A helix-borne lysine, with a second lysine one turn along, gave this site its character: a patch of positive charge with aromatic and aliphatic side chains nearby. The target was an NAD-dependent epimerase/dehydratase domain-containing protein from Pentapetalae, and the binder a 117-residue nanobody. All structures and binding outcomes here were computed, not measured.

Target sequence: MLPVLFPPLQYQTLRQALPKDQMMDENCWSDKEYCRATKNWYCLSKTEAESEAWEYAKTSGLDVVTICPSLILGPILHSAVNASSKVLIKLLKEGYESLENKLRHLVDVRDVAEALLLVYEKPEAEGRYICTAYAIRTKDLEEKLRNLYPNYSYPKSFTEEEAGIKLSSEKLQRLGWSYRPLEETLVDSVESYQKTGILD

Starting nanobody: QVQLVESGGGLVQSGDSLRLSCTASGRLSDYVDVGWYRQAPGKRRELVADIDDDGEIDYADSVKGRFTISRDNTKDTVYLQMNSLKPEDTAVYYCNALSRRNGKDYWGKGTQVTVSS

Folding the sequences together gives this model.
């Protein structure tokens, strides 16, 4: 059995695939035709890559399990910043006039690592697993950060909330996966940014 | 030194389209995030759209369905296609890039977009 970690889900490419407030599970895929119509070639290539992996598994008889994480946070080991860390960095640095109060789906890198180990060790692990821990509005995330670190330059306001698509990790949790508290992930992330010089 | 150069702004009428371009002096792959922000008079900058190096895209609610962000790594250029423009879209539009190396934001000089009714 081969665990494969895929890039974060591209759920904003689901054009009218789900009503608002619907829970998105492992049966949901990005819409290739929508990706083509909007010229989102990166989303298209990632969706095609996962599809190719499953086709290969079928024809080869290889036992494949995929882990599909949400935005991955947690301590960084190098000075390099990844795309997922921008969610926190944008809240802490520029003091924007306004940011969108987006529903963010987040997971700690260390909990993703545990998910990979779990699916490797469990013989009953099969198919796709969504790996997400927290669903939080950007405004609420900012409030948690401000309470922990009051001296950074936070946004002035947040625009009106839109209904978001929710992600479910129930399948992974039934396999035995659990995740750490969000505040631990936030503290360890910010501390790593401070140690690497990204933040003061 | 990082330079971001915007182009494509101008004066248009309500309902028109514009396409903004932002060309980076280095490689776009050196940035975890590139995007477009706008600033109306008397306000701080606000997000319009961004696209990260994994291809995840965020749009402000006010532009969803009307604006499309894309990137071309072979030309180190980020585009913002703006359709169905409204007077409320009038602002200076800034290109932004977040450096992978040091976590600093870099900003272009901005390009004016004016939408008359």
């Amino acid at each position: 059995m081969l665990p494969v970690l895929f890039p974060p889900l591209q759920y904003q490419t689901l054009r009218q695939a789900l009503p608002k407030d619907q829970m998105m599970d492992e049966n949901c895929w990005s819409d290739k035709e929508y990706c083509r119509a909007t010229k989102n070639w990166y989303c298209l290539s990632k969706t095609e890559a996962e599809s190719e992996a499953w086709e290969y598994a079928k024809t080869s008889g290889l036992d494949v399990v995929t882990i599909c994480p949400s935005l991955i946070l947690g301590p960084i080991l190098h000075s390099a910043v990844n795309a997922s860390s921008k969610v926190l960095i944008k809240l802490l640095k520029e003091g924007y006039e306004s940011l969108e109060n987006k529903l963010r789906h987040l997971v700690d890198v260390r909990d993703v690592a545990e998910a990979l180990l779990l699916v490797y060790e469990k013989p009953e692990a099969e198919g796709r697993y969504i790996c997400t821990a927290y669903a939080i509005r950007t405004k609420d995330l900012e409030e948690k950060l401000r309470n922990l670190y009051p001296n950074y330059s936070y946004p002035k306001s947040f625009t009106e909330e839109e209904a978001g698509i929710k992600l479910s990790s129930e399948k992974l949790q039934r396999l035995g996966w659990s995740y750490r508290p969000l505040e631990e992930t936030l503290v360890d992330s910010v501390e790593s940014y401070q140690k690497t010089g990204i933040l003061d | 030194q990082v330079q971001l150069v915007e182009s494509g702004g101008g004066l248009v009428q309500s309902g028109d389209s514009l396409r903004l371009s932002c060309t980076a002096s280095g490689r776009l792959s050196d940035y975890v995030d590139v995007g477009w922000y706008r600033q109306a008079p008397g306000k701080r900058r606000e997000l319009v759209a961004d696209i990260d190096d994994d291809g995840e895209i965020d749009y402000a609610d006010s532009v969803k369905g009307r604006f499309t962000i894309s990137r071309d790594n072979t030309k180190d250029t980020v585009y913002l296609q703006m359709n169905s423009l409204k007077p409320e879209d009038t602002a200076v539009y800034y290109c932004n890039a977040l450096s992978r190396r040091n976590g600093k934001d870099y900003w272009g000089k901005g390009t004016q977009v004016t939408v008359s009714s």

Those target lysines, K86 and K90, formed salt bridges with the binder's D33 in CDR1 and D50 in CDR2. Each variant was made from the template, meaning the best design up to that point.

## D53Y, D54W, E56F and D58W

D53Y, D54W, E56F and D58W together were flagged as probably looser than the template in the prediction. In CDR2, D54 had hydrogen-bonded to and rested against target Y42, and D58 had paired with target K102 and R104, while D53 and E56 made only marginal contact. The variant could not be placed reliably. Trading four acids for bulky aromatics may have spoiled both charge matching and fit, but no single change could be blamed.

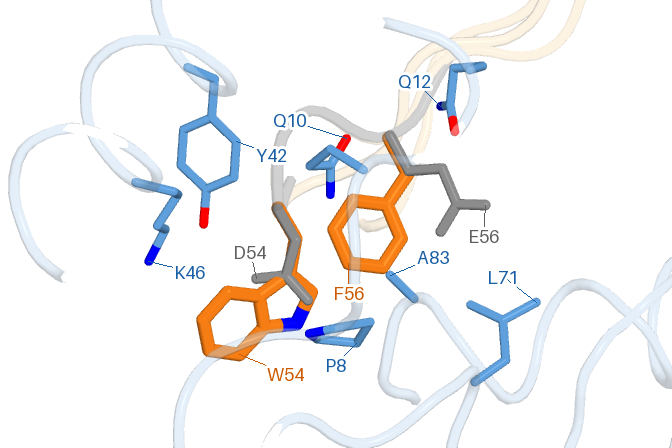
E56F and D54W laid onto the template's pose, with old side chains gray, new ones orange and target residues, including Q10, Q12 and Y42, blue. In every panel, a dashed line is a polar contact in that particular model; a bond that most other predictions lack is treated as absent in the text.

## D50F

Predicted affinity for the target after D50F was reduced. The binder's aspartate had bridged to target K86 and K90, and with phenylalanine no dependable binding geometry emerged. A neutral ring cannot form a salt bridge, so the lysines probably lost a needed partner.

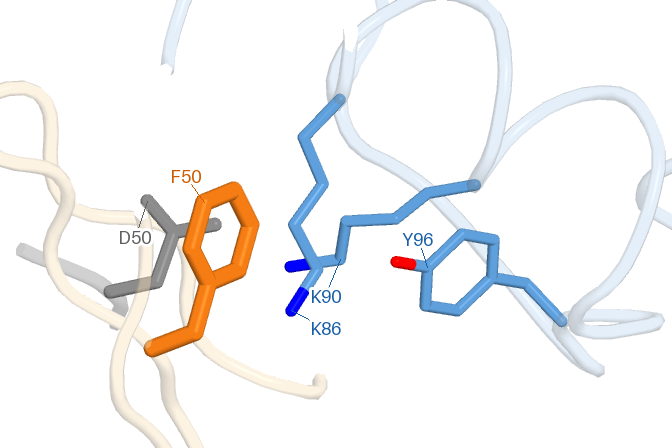
D50F beside target K86, K90 and Y96.

## D50I

For the D50I variant, the computed affinity declined. Isoleucine also removed the charge facing target K86 and K90, and the binder's placement was again uncertain. That an aromatic and a smaller aliphatic residue both fell short suggested that the missing carboxylate was the problem.

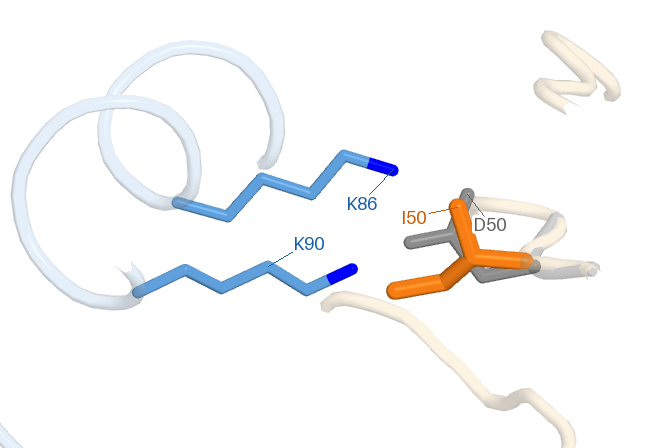
D50I laid onto the template's pose, with target K86 and K90.

## D54F, I57S, R101N and G103L

Here D54F, I57S, R101N and G103L were examined together, and modelled binding was diminished. In the template, D54 had engaged target Y42, and R101 had grazed target S79. The backbones of I57 and G103 had hydrogen-bonded to target Q12 and K93, respectively. With no trustworthy structure for the variant, the contacts could not show which change mattered.

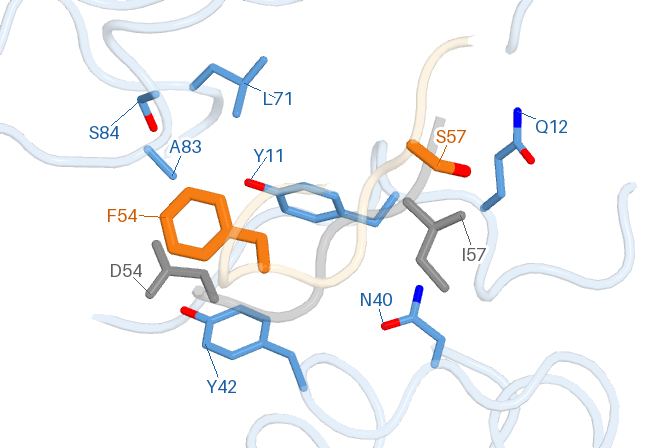
D54F and I57S near target Q12, Y42, L71 and A83.

## D33W, I57T, L98E and G103W

As I read the prediction, combining D33W, I57T, L98E and G103W was a loss for binding. D33W removed an acid paired with target K86 and K90, while L98E added one where leucine had only brushed K86. The other changes fell where the binder's backbone bonded to target Q12 and K93. No reliable complex resulted, so lost charge pairing and crowding by the tryptophans remained guesses.

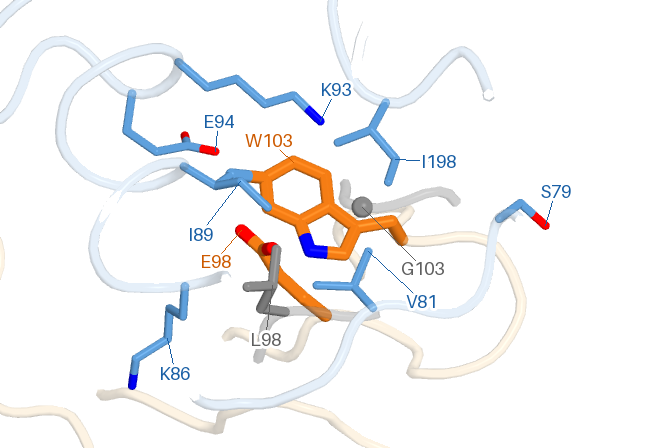
G103W and L98E with target V81, K86, K93 and I198.

## D54I, D58N, R101I and G103A

The set D54I, D58N, R101I and G103A was flagged as probably tighter than the template in the prediction, and all four were carried forward. I54 gave up the aspartate's hydrogen bond to target Y42, but lay against both Y42 and A83 and bonded through its backbone to target Q10. N58 replaced salt bridges to target K102 and R104 with a hydrogen bond to K102, which also gained the binder's E56 as a partner.

In CDR3, the I101 backbone bonded to target S79, and A103 exchanged glycine's backbone bond to target K93 for contact with target I198. In the framework, L47 replaced Y37 against target Y96, and Y37 lost its bond to target K90. Added nonpolar contact plausibly outweighed the polar losses, though the credit belonged to the set.

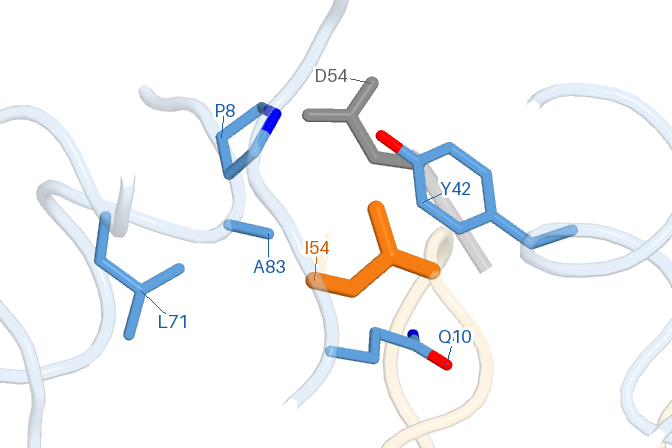
D54I among target Q10, Y42, L71 and A83.

## L98M

Predicted affinity after L98M was greatly improved, and the change joined the template. Both leucine and methionine at this CDR3 position leaned on target K90. Elsewhere, the binder's D61 gained a hydrogen bond to target S98, its N58 lost the one to target K102, and its D105 no longer sat near the like charge of target E94. Flexible, unbranched methionine may have fitted the lysine's hydrocarbon stem better, but the contacts did not explain so large a gain.

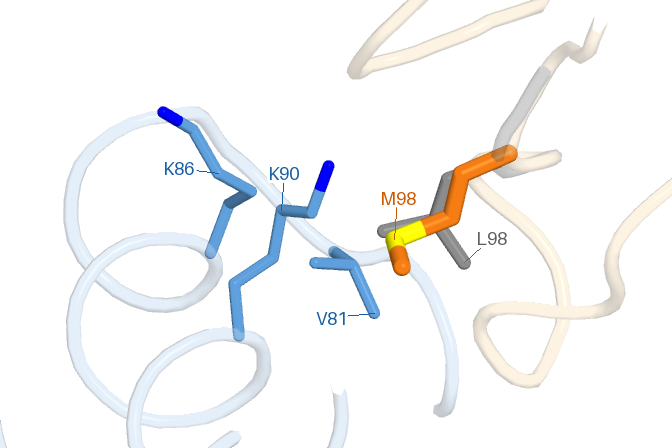
L98M with target V81, K86 and K90.

## D52E, D53E, I57N and N58D

For the variant carrying D52E, D53E, I57N and N58D, computed affinity declined steeply. D52 had lain against target K86 and formed a salt bridge with it, whereas the other three residues had made only glancing contact. The variant had no convincing placement. Lengthening the acid at position 52 might have upset a close fit, but that change was not isolated.

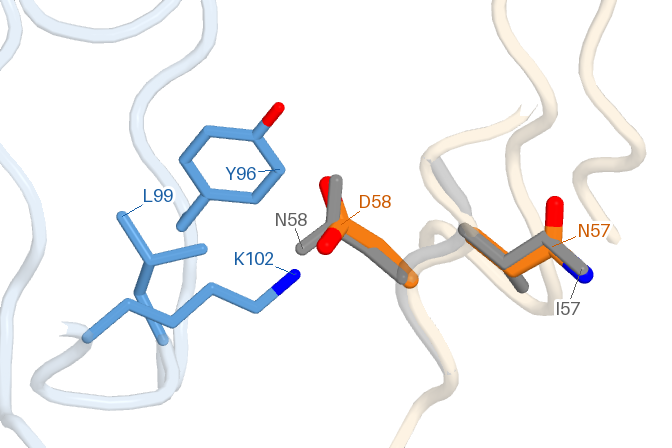
N58D and I57N laid onto the template's pose, near target Y96, L99 and K102.

## D33M

When D33M was examined, modelled binding was greatly diminished. Methionine lay against target K86 and K90 but could not keep the aspartate's salt bridges to them. The binder's M98 also lost contact with K90, and its D105 again approached target E94, although its D50 gained a hydrogen bond to target Y96. Touching the lysines was apparently no substitute for balancing their charge.

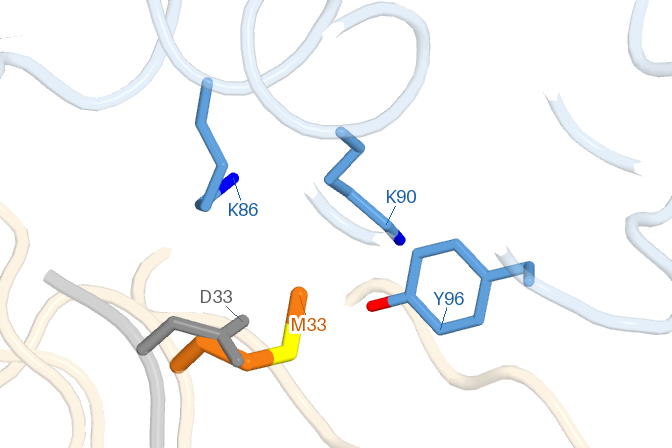
D33M beside target K86, K90 and Y96.

## N102Y

The way I saw it, N102Y was a large predicted loss for binding. This CDR3 asparagine had only skimmed target S79, T196 and I198, yet with tyrosine the binder could not be positioned with confidence. Such light contacts did not account for the result; the ring may have lacked room or altered the loop's shape.

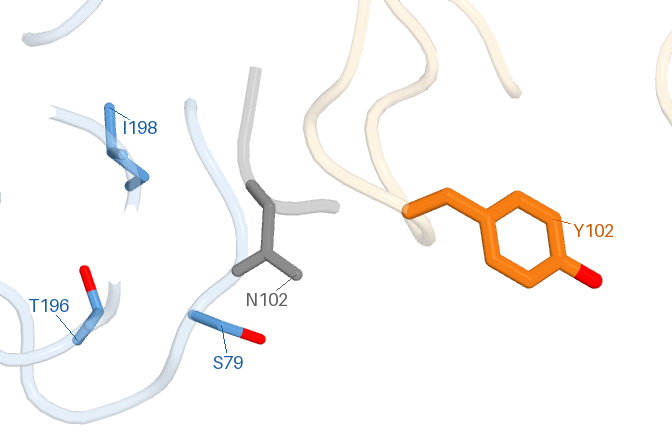
N102Y laid onto the template's pose, with target S79, T196 and I198.

## I54A

The prediction flagged I54A as probably looser than the template. Isoleucine had spanned target Y42 and A83, whereas alanine reached only Y42. The binder's N58 regained its hydrogen bond to target K102, but this seemingly did not make up for the smaller nonpolar surface.

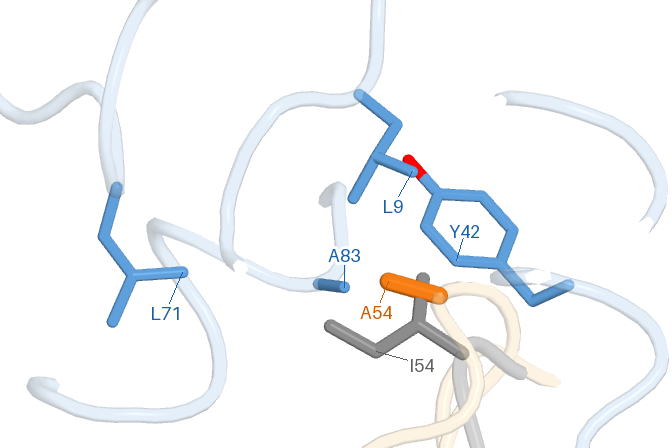
I54A near target Y42, L71 and A83.

## I54L

Expected affinity after I54L was reduced. Leucine kept the contacts with target Y42 and A83 and added a backbone bond to target Q10, while the binder's V32 also reached A83. However, the binder's R100 lost a hydrogen bond to the backbone of target V81. Since leucine and isoleucine are the same size, branching may have affected how the binder sat, though the local contacts showed no defect.

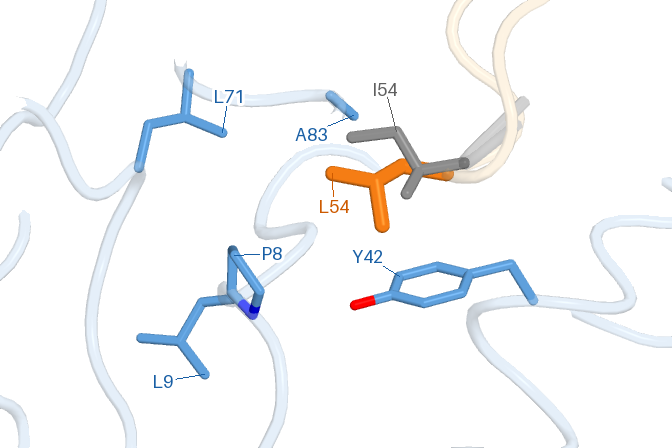
I54L with target Y42, L71 and A83.

## D53E

For the D53E variant, predicted affinity improved, and it became the template. Aspartate had scarcely reached target Y42 and A83. Glutamate, one methylene longer, rested on A83 and hydrogen-bonded to its backbone, while the binder's A103 gained contact with target V81. With charge unchanged, reach was the likely benefit. The earlier loss with D52E, D53E, I57N and N58D therefore probably arose from the other changes or from the combination.

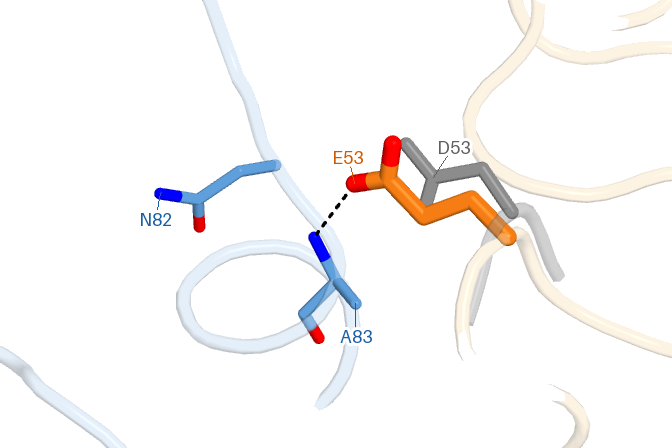
D53E beside target N82 and A83.

## I54A, N58D, I101R and A103G

Here I54A, N58D, I101R and A103G were examined together, and computed binding was sharply diminished. A54 kept target Y42 but lost Q10 and A83, and G103 traded contact with target V81 and I198 for a backbone bond to target K93. D58 formed salt bridges with target K90 and K102 but sat near the acidic target E100, while the R101 backbone bonded to target S79.

Meanwhile, target K90 lost its salt bridge with the binder's D33 and its contact with M98. The new polar links apparently could not repay the lost packing and the disturbance around that lysine.

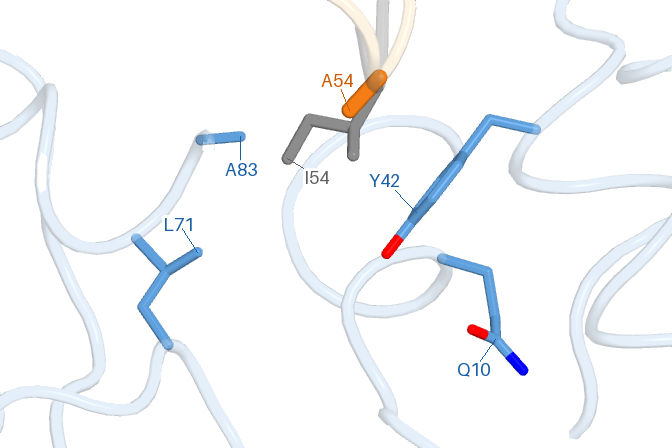
I54A among target Q10, Y42, L71 and A83.

## R100W

To my eye, R100W was a heavy loss for predicted binding. The binder's R100 had made a backbone-to-backbone hydrogen bond with target V81, and the variant yielded no credible arrangement. Tryptophan has the same backbone groups, so that contact alone did not explain the drop. Its bulk, or the loss of arginine's charge, may have reshaped CDR3.

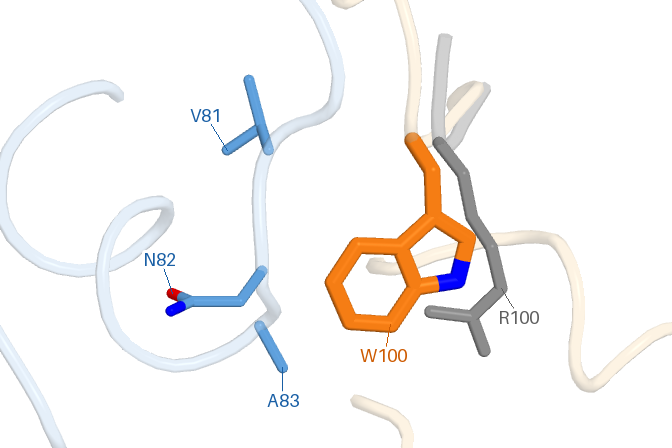
R100W near target V81, N82 and A83.

## The resulting design

The best design carried D53E, D54I, D58N, L98M, R101I and G103A. It was predicted to bind far better than the starting nanobody, with a confidently modelled interface.

Final sequence: QVQLVESGGGLVQSGDSLRLSCTASGRLSDYVDVGWYRQAPGKRRELVADIDEIGEINYADSVKGRFTISRDNTKDTVYLQMNSLKPEDTAVYYCNAMSRINAKDYWGKGTQVTVSS

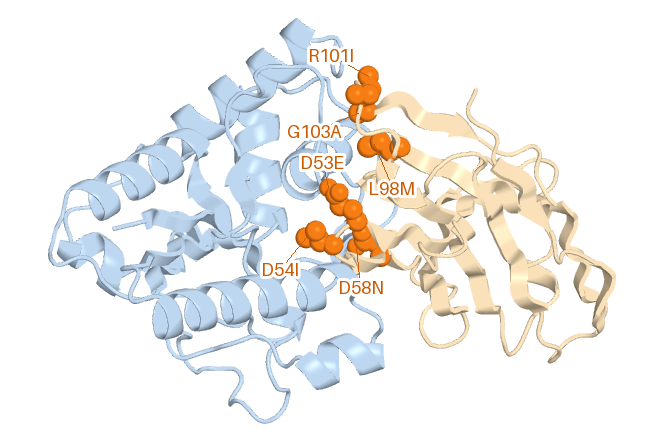
The whole final complex, with the target pale blue, the binder pale orange and side chains that differ from the start as orange spheres.

The predictions favored a binder that met target K86 and K90 with acids: in the final model, D33 and D50 paired with K90, and D52 with K86. Nearby, the binder's E56 paired with target K102 and R104. Around this charged core, they favored methionine at binder position 98 against target K90, glutamate at 53 to reach target A83, and isoleucine over alanine or leucine at 54 against target Y42 and A83. The binder's A103 suited target V81 and I198, though it, N58 and I101 were supported only as part of a set.

The predictions argued against hydrophobic replacements for the binder's D33 or D50, and against loading CDR2 with aromatics. They also disfavored large rings in place of its R100 and N102, whose backbones bonded to target V81 and S79. Every variant that introduced an aromatic residue was predicted to bind worse, while the single changes that helped were modest adjustments of length or shape that kept the side chain's chemistry.